# Reading the interface of a nanobody, mutation by mutation

The starting design is a 124-residue nanobody, modelled with its CDR loops against a mostly helical surface of the target, a helix-turn-helix transcriptional regulator from Bacteroidota.

Target sequence: MKTNACSFNKNPHPSPSASLKAIADTIYVIGGKWRLQIIVAVSERPRRFNELQRLLTGISARVLSNELKELELIGFIVRRVDAQTTPVLINYTLADYSFSLHEVVQAMIRWGLSHQELVKHSKP

Starting nanobody: QVKLEESGGGLVQAGGSLRLSCAASERTDGFYAMAWFRQAPGAEREFVAVIKGITDTTYYADSVKGRFTISRDNAKVTVYLQMNNLKREDTAVYFCAVQKRWGEYGIPESYDYWGQGTQVTVSS

Structure prediction before any mutation:
């Protein structure tokens, strides 16, 4: 008996139109230049505003402030006050929902690193 | 409650290799970090290696860099510690731990759940 390409016991693959909708929804929520970079920086450890601005070279304070407000609203980060420091320190941390992005972040990192190597070795 | 079970410990000659496994009752990419610690007789528990939840970024104690590798399986339910070029000073009980709430990765007190430990003994 020859094998067929199609797997069994798997969920059906989404239709082309369902795939387009899913990608569009994803981009709407986490797209843009800075959102995933902020999530990655905060995933390492709690970050202050100025620390994030230094890590994200080229971001303005206005843009960073807006992105942080949006990420808070969506539920990816939490703004926390650490009253034990002098002066009082404000940190940004991950909300639990951000851990649902692990596979997305991993795929982007893998592809980005591979692409980077390909471009370096393909240039004359 | 996260349950952790270590395995793969044993007796090995210096210069040899072992691979430790830590099976988790939950997906390991839903944590800030998973780590390996070790404790030699009469010593405090010391940091060995960590893998971060979202990015899979890894950090190592200086004493094991270049010899030990932390990783996780594709299903994200098992974390491994590959230990190469083992030395007598690597003899210890090895523990896996998870950090569900953020803390400094090198401090045992920042980890919320621990395995029972597995013995690694390196003979001369």
């Amino acid at each position: 008996m020859k094998t067929n390409a199609c797997s069994f016991n798997k969920n059906p693959h989404p239709s082309p139109s369902a795939s387009l909708k899913a990608i569009a929804d994803t981009i709407y929520v986490i797209g843009g230049k800075w959102r995933l970079q902020i999530i990655v920086a905060v995933s390492e450890r709690p970050r202050r505003f100025n620390e994030l601005q230094r890590l994200l070279t080229g971001i303005s304070a206005r843009v960073l402030s807006n992105e942080l407000k949006e990420l808070e609203l969506i539920g990816f980060i939490v703004r926390r006050v650490d009253a034990q420091t002098t002066p009082v320190l404000i940190n940004y941390t991950l909300a639990d929902y951000s851990f649902s992005l692990h596979e997305v972040v991993q795929a982007m990192i893998r592809w980005g690193l591979s692409h980077q190597e390909l471009v370096k070795h393909s240039k004359p | 409650q996260v349950k952790l079970e270590e395995s793969g410990g044993g007796l090995v000659q210096a210069g040899g290799s072992l691979r430790l496994s830590c099976a988790a009752s939950e997906r390991t990419d839903g944590f800030y970090a998973m780590a390996w610690f070790r404790q030699a007789p009469g010593a405090e528990r010391e940091f060995v290696a960590v893998i971060k939840g979202i990015t899979d970024t890894t950090y190592y104690a200086d004493s094991v860099k270049g010899r030990f590798t932390i990783s996780r399986d594709n299903a994200k339910v098992t974390v491994y510690l590959q230990m190469n070029n083992l030395k007598r000073e690597d003899t210890a009980v090895y523990f896996c731990a998870v950090q569900k709430r953020w803390g400094e990765y090198g401090i045992p007190e920042s980890y919320d759940y621990w395995g029972q430990g597995t013995q690694v003994t390196v003979s001369s």

Residues are numbered sequentially along each chain, not by an antibody scheme. The binder's I54, in CDR2, nestles among target residues S43, L94, S98, F99 and V105. From CDR1, Y32 meets the target's L94 and F99, while W102 of CDR3 lies against the target loop at R45 and P46. All structures and outcomes here are computed predictions, untested by experiment.

Each trial alters the baseline, the best design so far.

## 1. W102->I

Will the target be bound less tightly after W102->I? Yes, far less tightly, by prediction. The tryptophan covers the target's R45 and P46 and hydrogen-bonds to its E44 backbone. With isoleucine, the binder cannot be placed reliably, which suggests that hydrophobicity alone is not enough here.

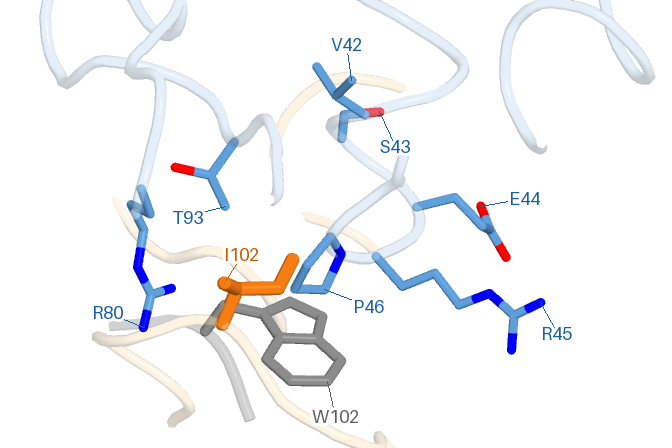
W102->I near target E44, R45 and P46, with the old side chain gray, the new one orange and target residues blue. Throughout, dashed lines are the polar contacts of just the one model drawn; the discussion ignores those that don't recur across predictions.

## 2. Y32->K

Is predicted binding worse or better with Y32->K? Worse. Tyrosine rests on the target's L94 and F99 and hydrogen-bonds to the L94 backbone. The lysine variant has no dependable placement; a flexible, charged chain probably suits this nonpolar patch poorly.

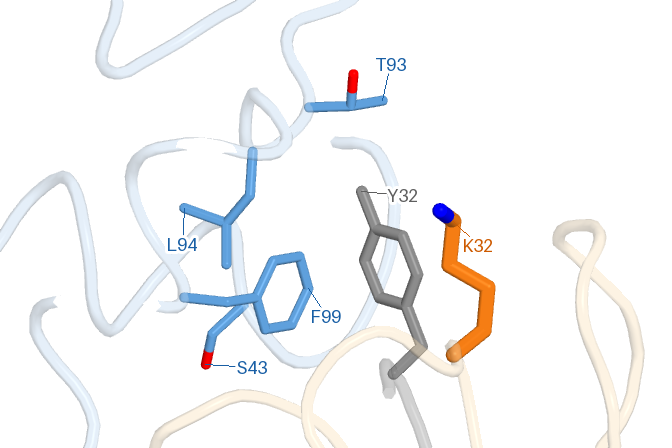
Y32->K beside target S43, T93, L94 and F99.

## 3. W102->E

Does W102->E weaken binding? Yes, it is predicted to. How the variant would sit is uncertain. Glutamate might seem a natural partner for the target's R45, but apparently cannot stand in for the broad ring and its hydrogen-bond donor.

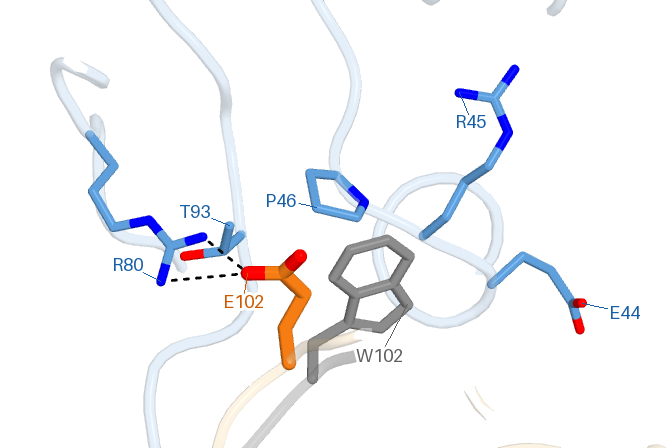
W102->E near target E44, R45, P46 and R80.

## 4. D29->W

Would the nanobody bind better or worse after D29->W? Better, in the model, and this becomes the baseline. The CDR1 aspartate hydrogen-bonds to the target's H102, whereas tryptophan lies against its Y97, F99 and S100.

Neighbours adjust too: the binder's Y32 trades its hydrogen bond to the target's L94 backbone for bonds to the S43 and E44 backbone. The gain may reflect both the larger contact surface and this resettling.

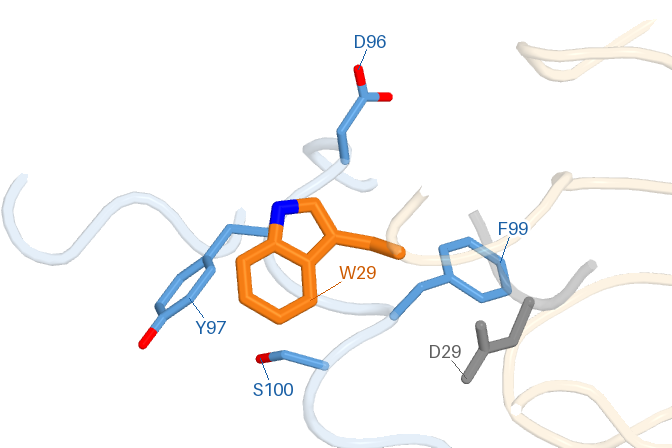
D29->W near target Y97, F99 and S100, with the old binder laid onto the new pose.

## 5. R27->Y, G30->N and I54->L

Say we engineer R27->Y, G30->N and I54->L into the binder. Gain, loss, or no real change in binding? A predicted gain, and all three are carried forward.

In CDR1, position 27 has no lasting contact just before or after the change, while N30 reaches the target's D96, where glycine only grazed F99. L54 keeps isoleucine's contacts with target I39, S43, L101 and V105, exchanging S98 and H102 for V40 and F99. Elsewhere, the binder's Y32 returns to target L94 and framework R72 hydrogen-bonds to target H102, though W29 loses its packing. No single mutation can be credited.

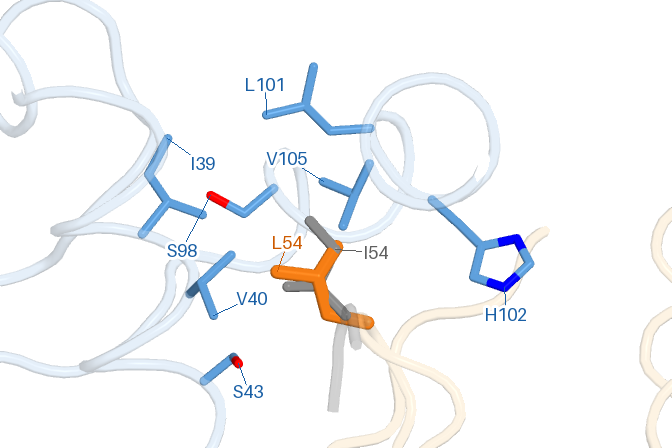
I54->L among target I39, V40, S43, L101 and V105.

## 6. L54->F

Will the target be held less tightly after L54->F? Yes, less tightly in the model. Phenylalanine reaches the target's L94, but gives up leucine's contact with L101 and the backbone hydrogen bond to Q106. The rigid ring probably fits this pocket less well.

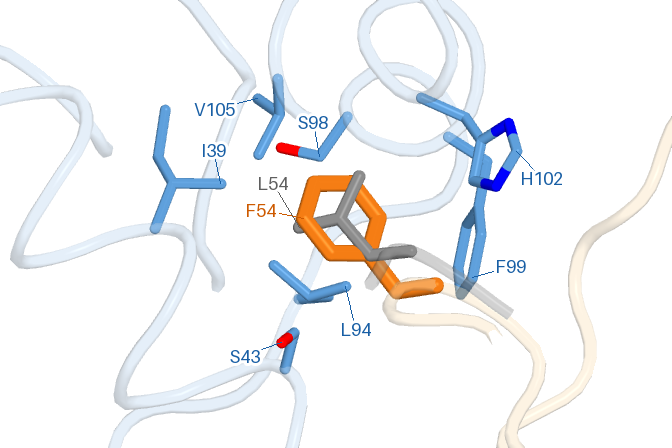
L54->F among target I39, S43, L94, F99 and V105.

## 7. W29->N, L54->F and G106->D

Is binding worse or better with W29->N, L54->F and G106->D? Far worse, by prediction. Binder position 29 only brushes target F99 either way, and position 106 in CDR3 makes no consistent contact. F54 keeps the backbone bond this time, but the binder's Y32 loses its hold on target L94. Since L54->F is unfavorable alone, it may contribute; the others' shares are unknown.

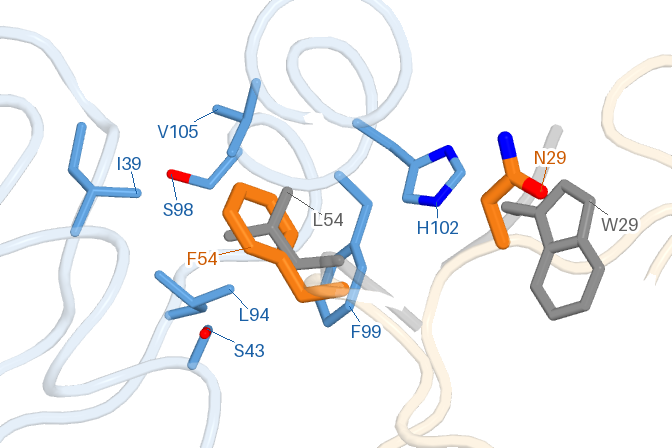
L54->F and W29->N, with target I39, S43, L94, F99 and V105.

## 8. G53->I

Does G53->I weaken binding? Yes, the model says it does. This CDR2 glycine only skims the target's F99 and H102. I53 gains a backbone hydrogen bond to target Q106, but the binder's T55 loses its own, and D56 loses its bond to target H102. A bulky side chain may distort the loop.

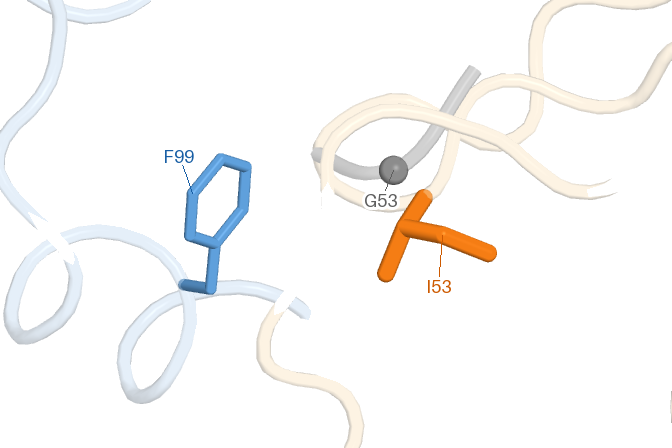
G53->I beside target F99.

## 9. F31->L

Would the nanobody bind better or worse after F31->L? Worse, the prediction suggests. The CDR1 phenylalanine hardly meets target F99, and leucine makes no stable contact. Yet the neighbouring Y32 lets go of target L94, so F31 may help by supporting the loop's shape.

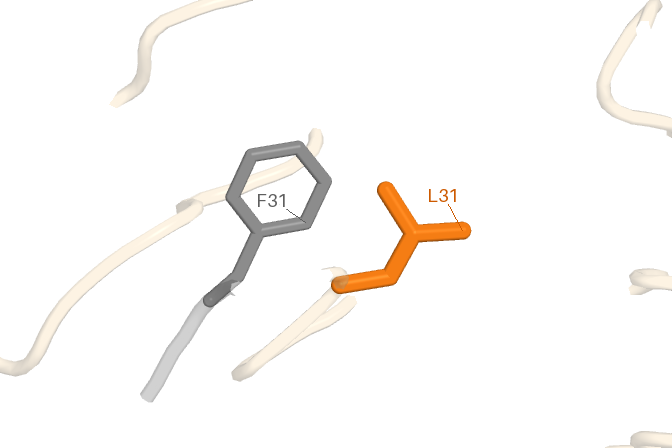
F31->L, with no target residue close enough to be drawn.

## 10. G53->M, L54->F and D56->S

Say we build G53->M, L54->F and D56->S into CDR2. Gain, loss, or no real change? A large loss in predicted binding. M53 scarcely reaches target Q106, and F54 stays in the pocket. S56 hydrogen-bonds to target Q106, where aspartate bonded to H102. The binder's Y32 and T55 also lose their hydrogen bonds to target L94 and Q106, respectively. The damage cannot be pinned on one mutation.

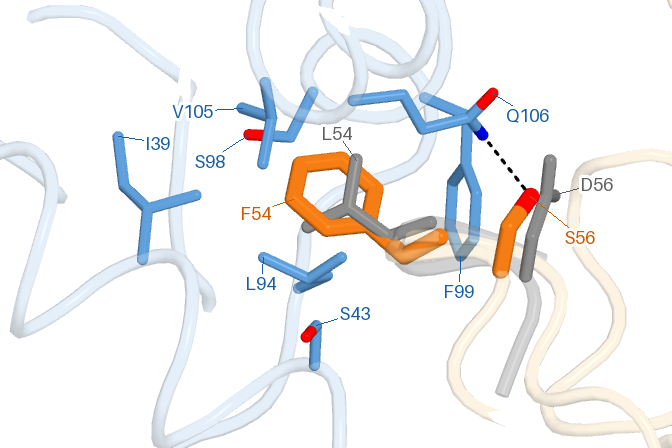
L54->F and D56->S, with target I39, L94, F99, V105 and Q106.

## 11. L54->S

Will the target be bound less tightly after L54->S? Yes, far less tightly, the model predicts, and no reliable bound arrangement emerges. Leucine fills the space between the target's I39, V40, F99, L101 and V105. Serine is probably too small and polar for that job.

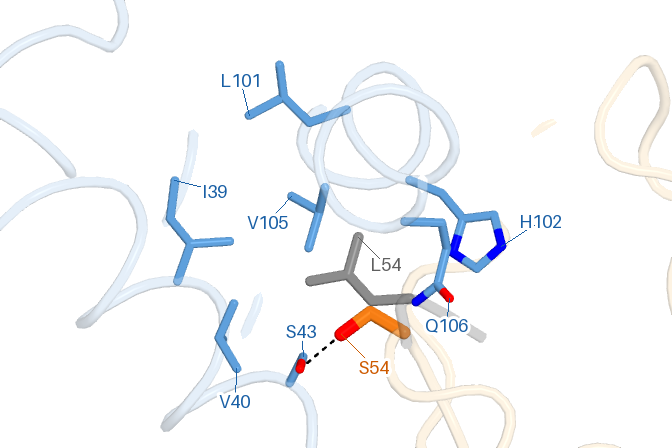
L54->S among target I39, V40, L101, V105 and Q106.

## 12. W102->D

Is computed binding worse or better with W102->D? Worse. Aspartate touches the target's P46 and T93, but lacks tryptophan's contact with R45 and its bond to the E44 backbone. Like isoleucine and glutamate, it offers neither a flat ring nor a side-chain donor, a plausible reason why all three fall short.

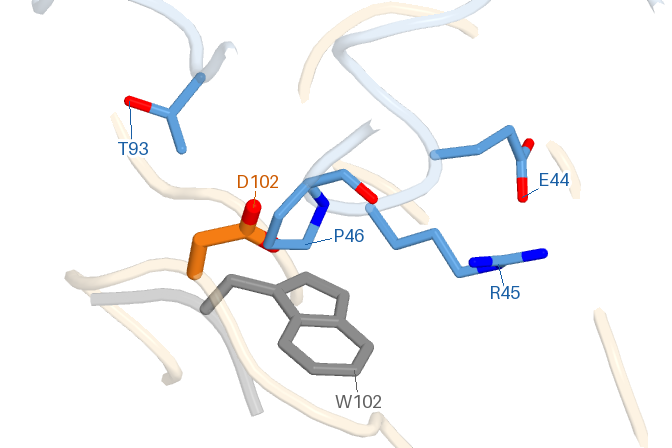
W102->D beside target E44, R45, P46 and T93.

## 13. Y32->W

Does Y32->W weaken binding? No, it is predicted to strengthen it, and it joins the baseline. Tryptophan gives up tyrosine's hydrogen bond to the target's L94 backbone, but still covers L94 and F99 and adds S43. The binder's W29 and N30 also settle against target F99. Aromatic coverage seems to matter more here than that bond.

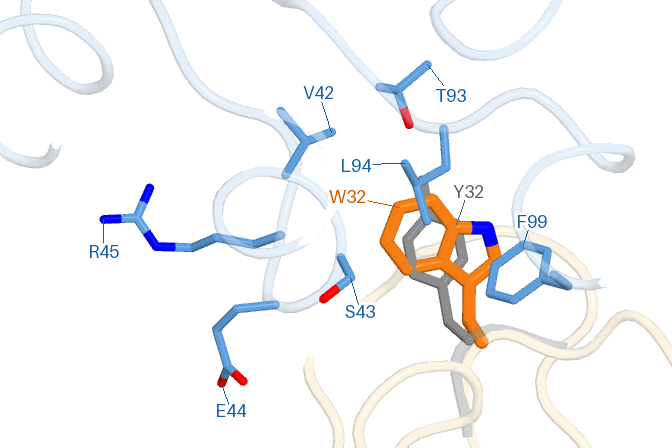
Y32->W beside target S43, L94 and F99.

## 14. E109->D

Would the nanobody bind better or worse after E109->D? Neither; binding is expected to be similar, and the baseline keeps E109. Neither acid at this CDR3 position engages the target consistently, so shortening the chain probably changes little.

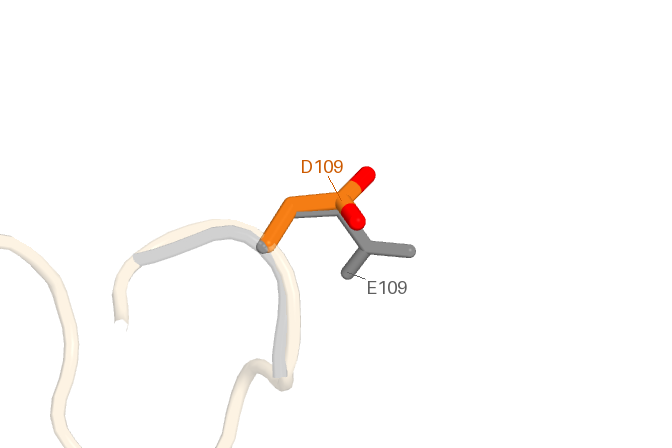
E109->D, with no target residue near enough to be drawn.

## 15. Y59->V

Say we engineer Y59->V into the binder. Gain, loss, or no real change in binding? A predicted loss. The CDR2 tyrosine leans on the target's E44 and hydrogen-bonds to it, while the shorter valine keeps no contact. The binder's K52 switches from the E44 backbone to a salt bridge with its side chain, apparently without making up the difference.

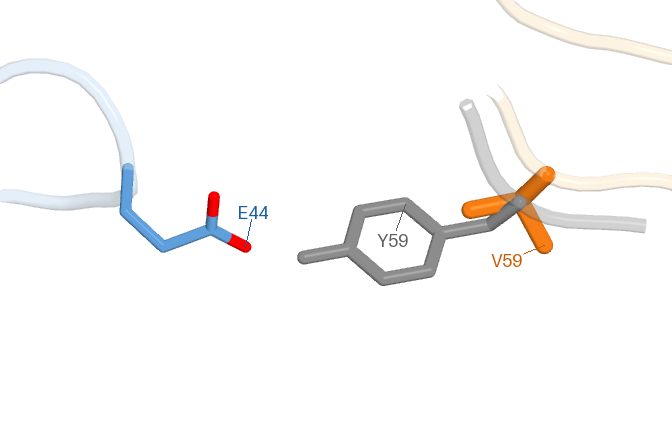
Y59->V beside target E44.

## The resulting design and what the target wants

The best design comes from trial 13 and carries R27->Y, D29->W, G30->N, Y32->W and I54->L. It is predicted to bind far better than the start, with a confidently modelled interface.

Final nanobody: QVKLEESGGGLVQAGGSLRLSCAASEYTWNFWAMAWFRQAPGAEREFVAVIKGLTDTTYYADSVKGRFTISRDNAKVTVYLQMNNLKREDTAVYFCAVQKRWGEYGIPESYDYWGQGTQVTVSS

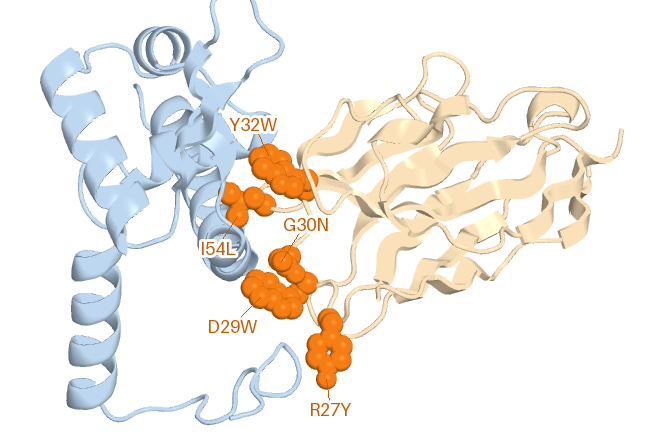
The whole final complex, with the target pale blue, the binder pale orange and side chains that differ from the start as orange spheres.

The predictions favor a medium-sized aliphatic side chain at binder position 54, with leucine seated among the target's I39, F99, L101 and V105. They favor tryptophan at 29 and 32, around target F99, and at 102, over target R45 and P46. Polar contacts surround this core: the binder's Y59 and K52 bond to target E44, T55 to Q106, D56 and R72 to H102, and N30 to D96, though only Y59 is tested alone.

They also favor keeping the binder's G53 and F31, despite their faint contacts. The changes to avoid are serine or phenylalanine at 54, lysine at 32, valine at 59, and isoleucine or an acid at 102.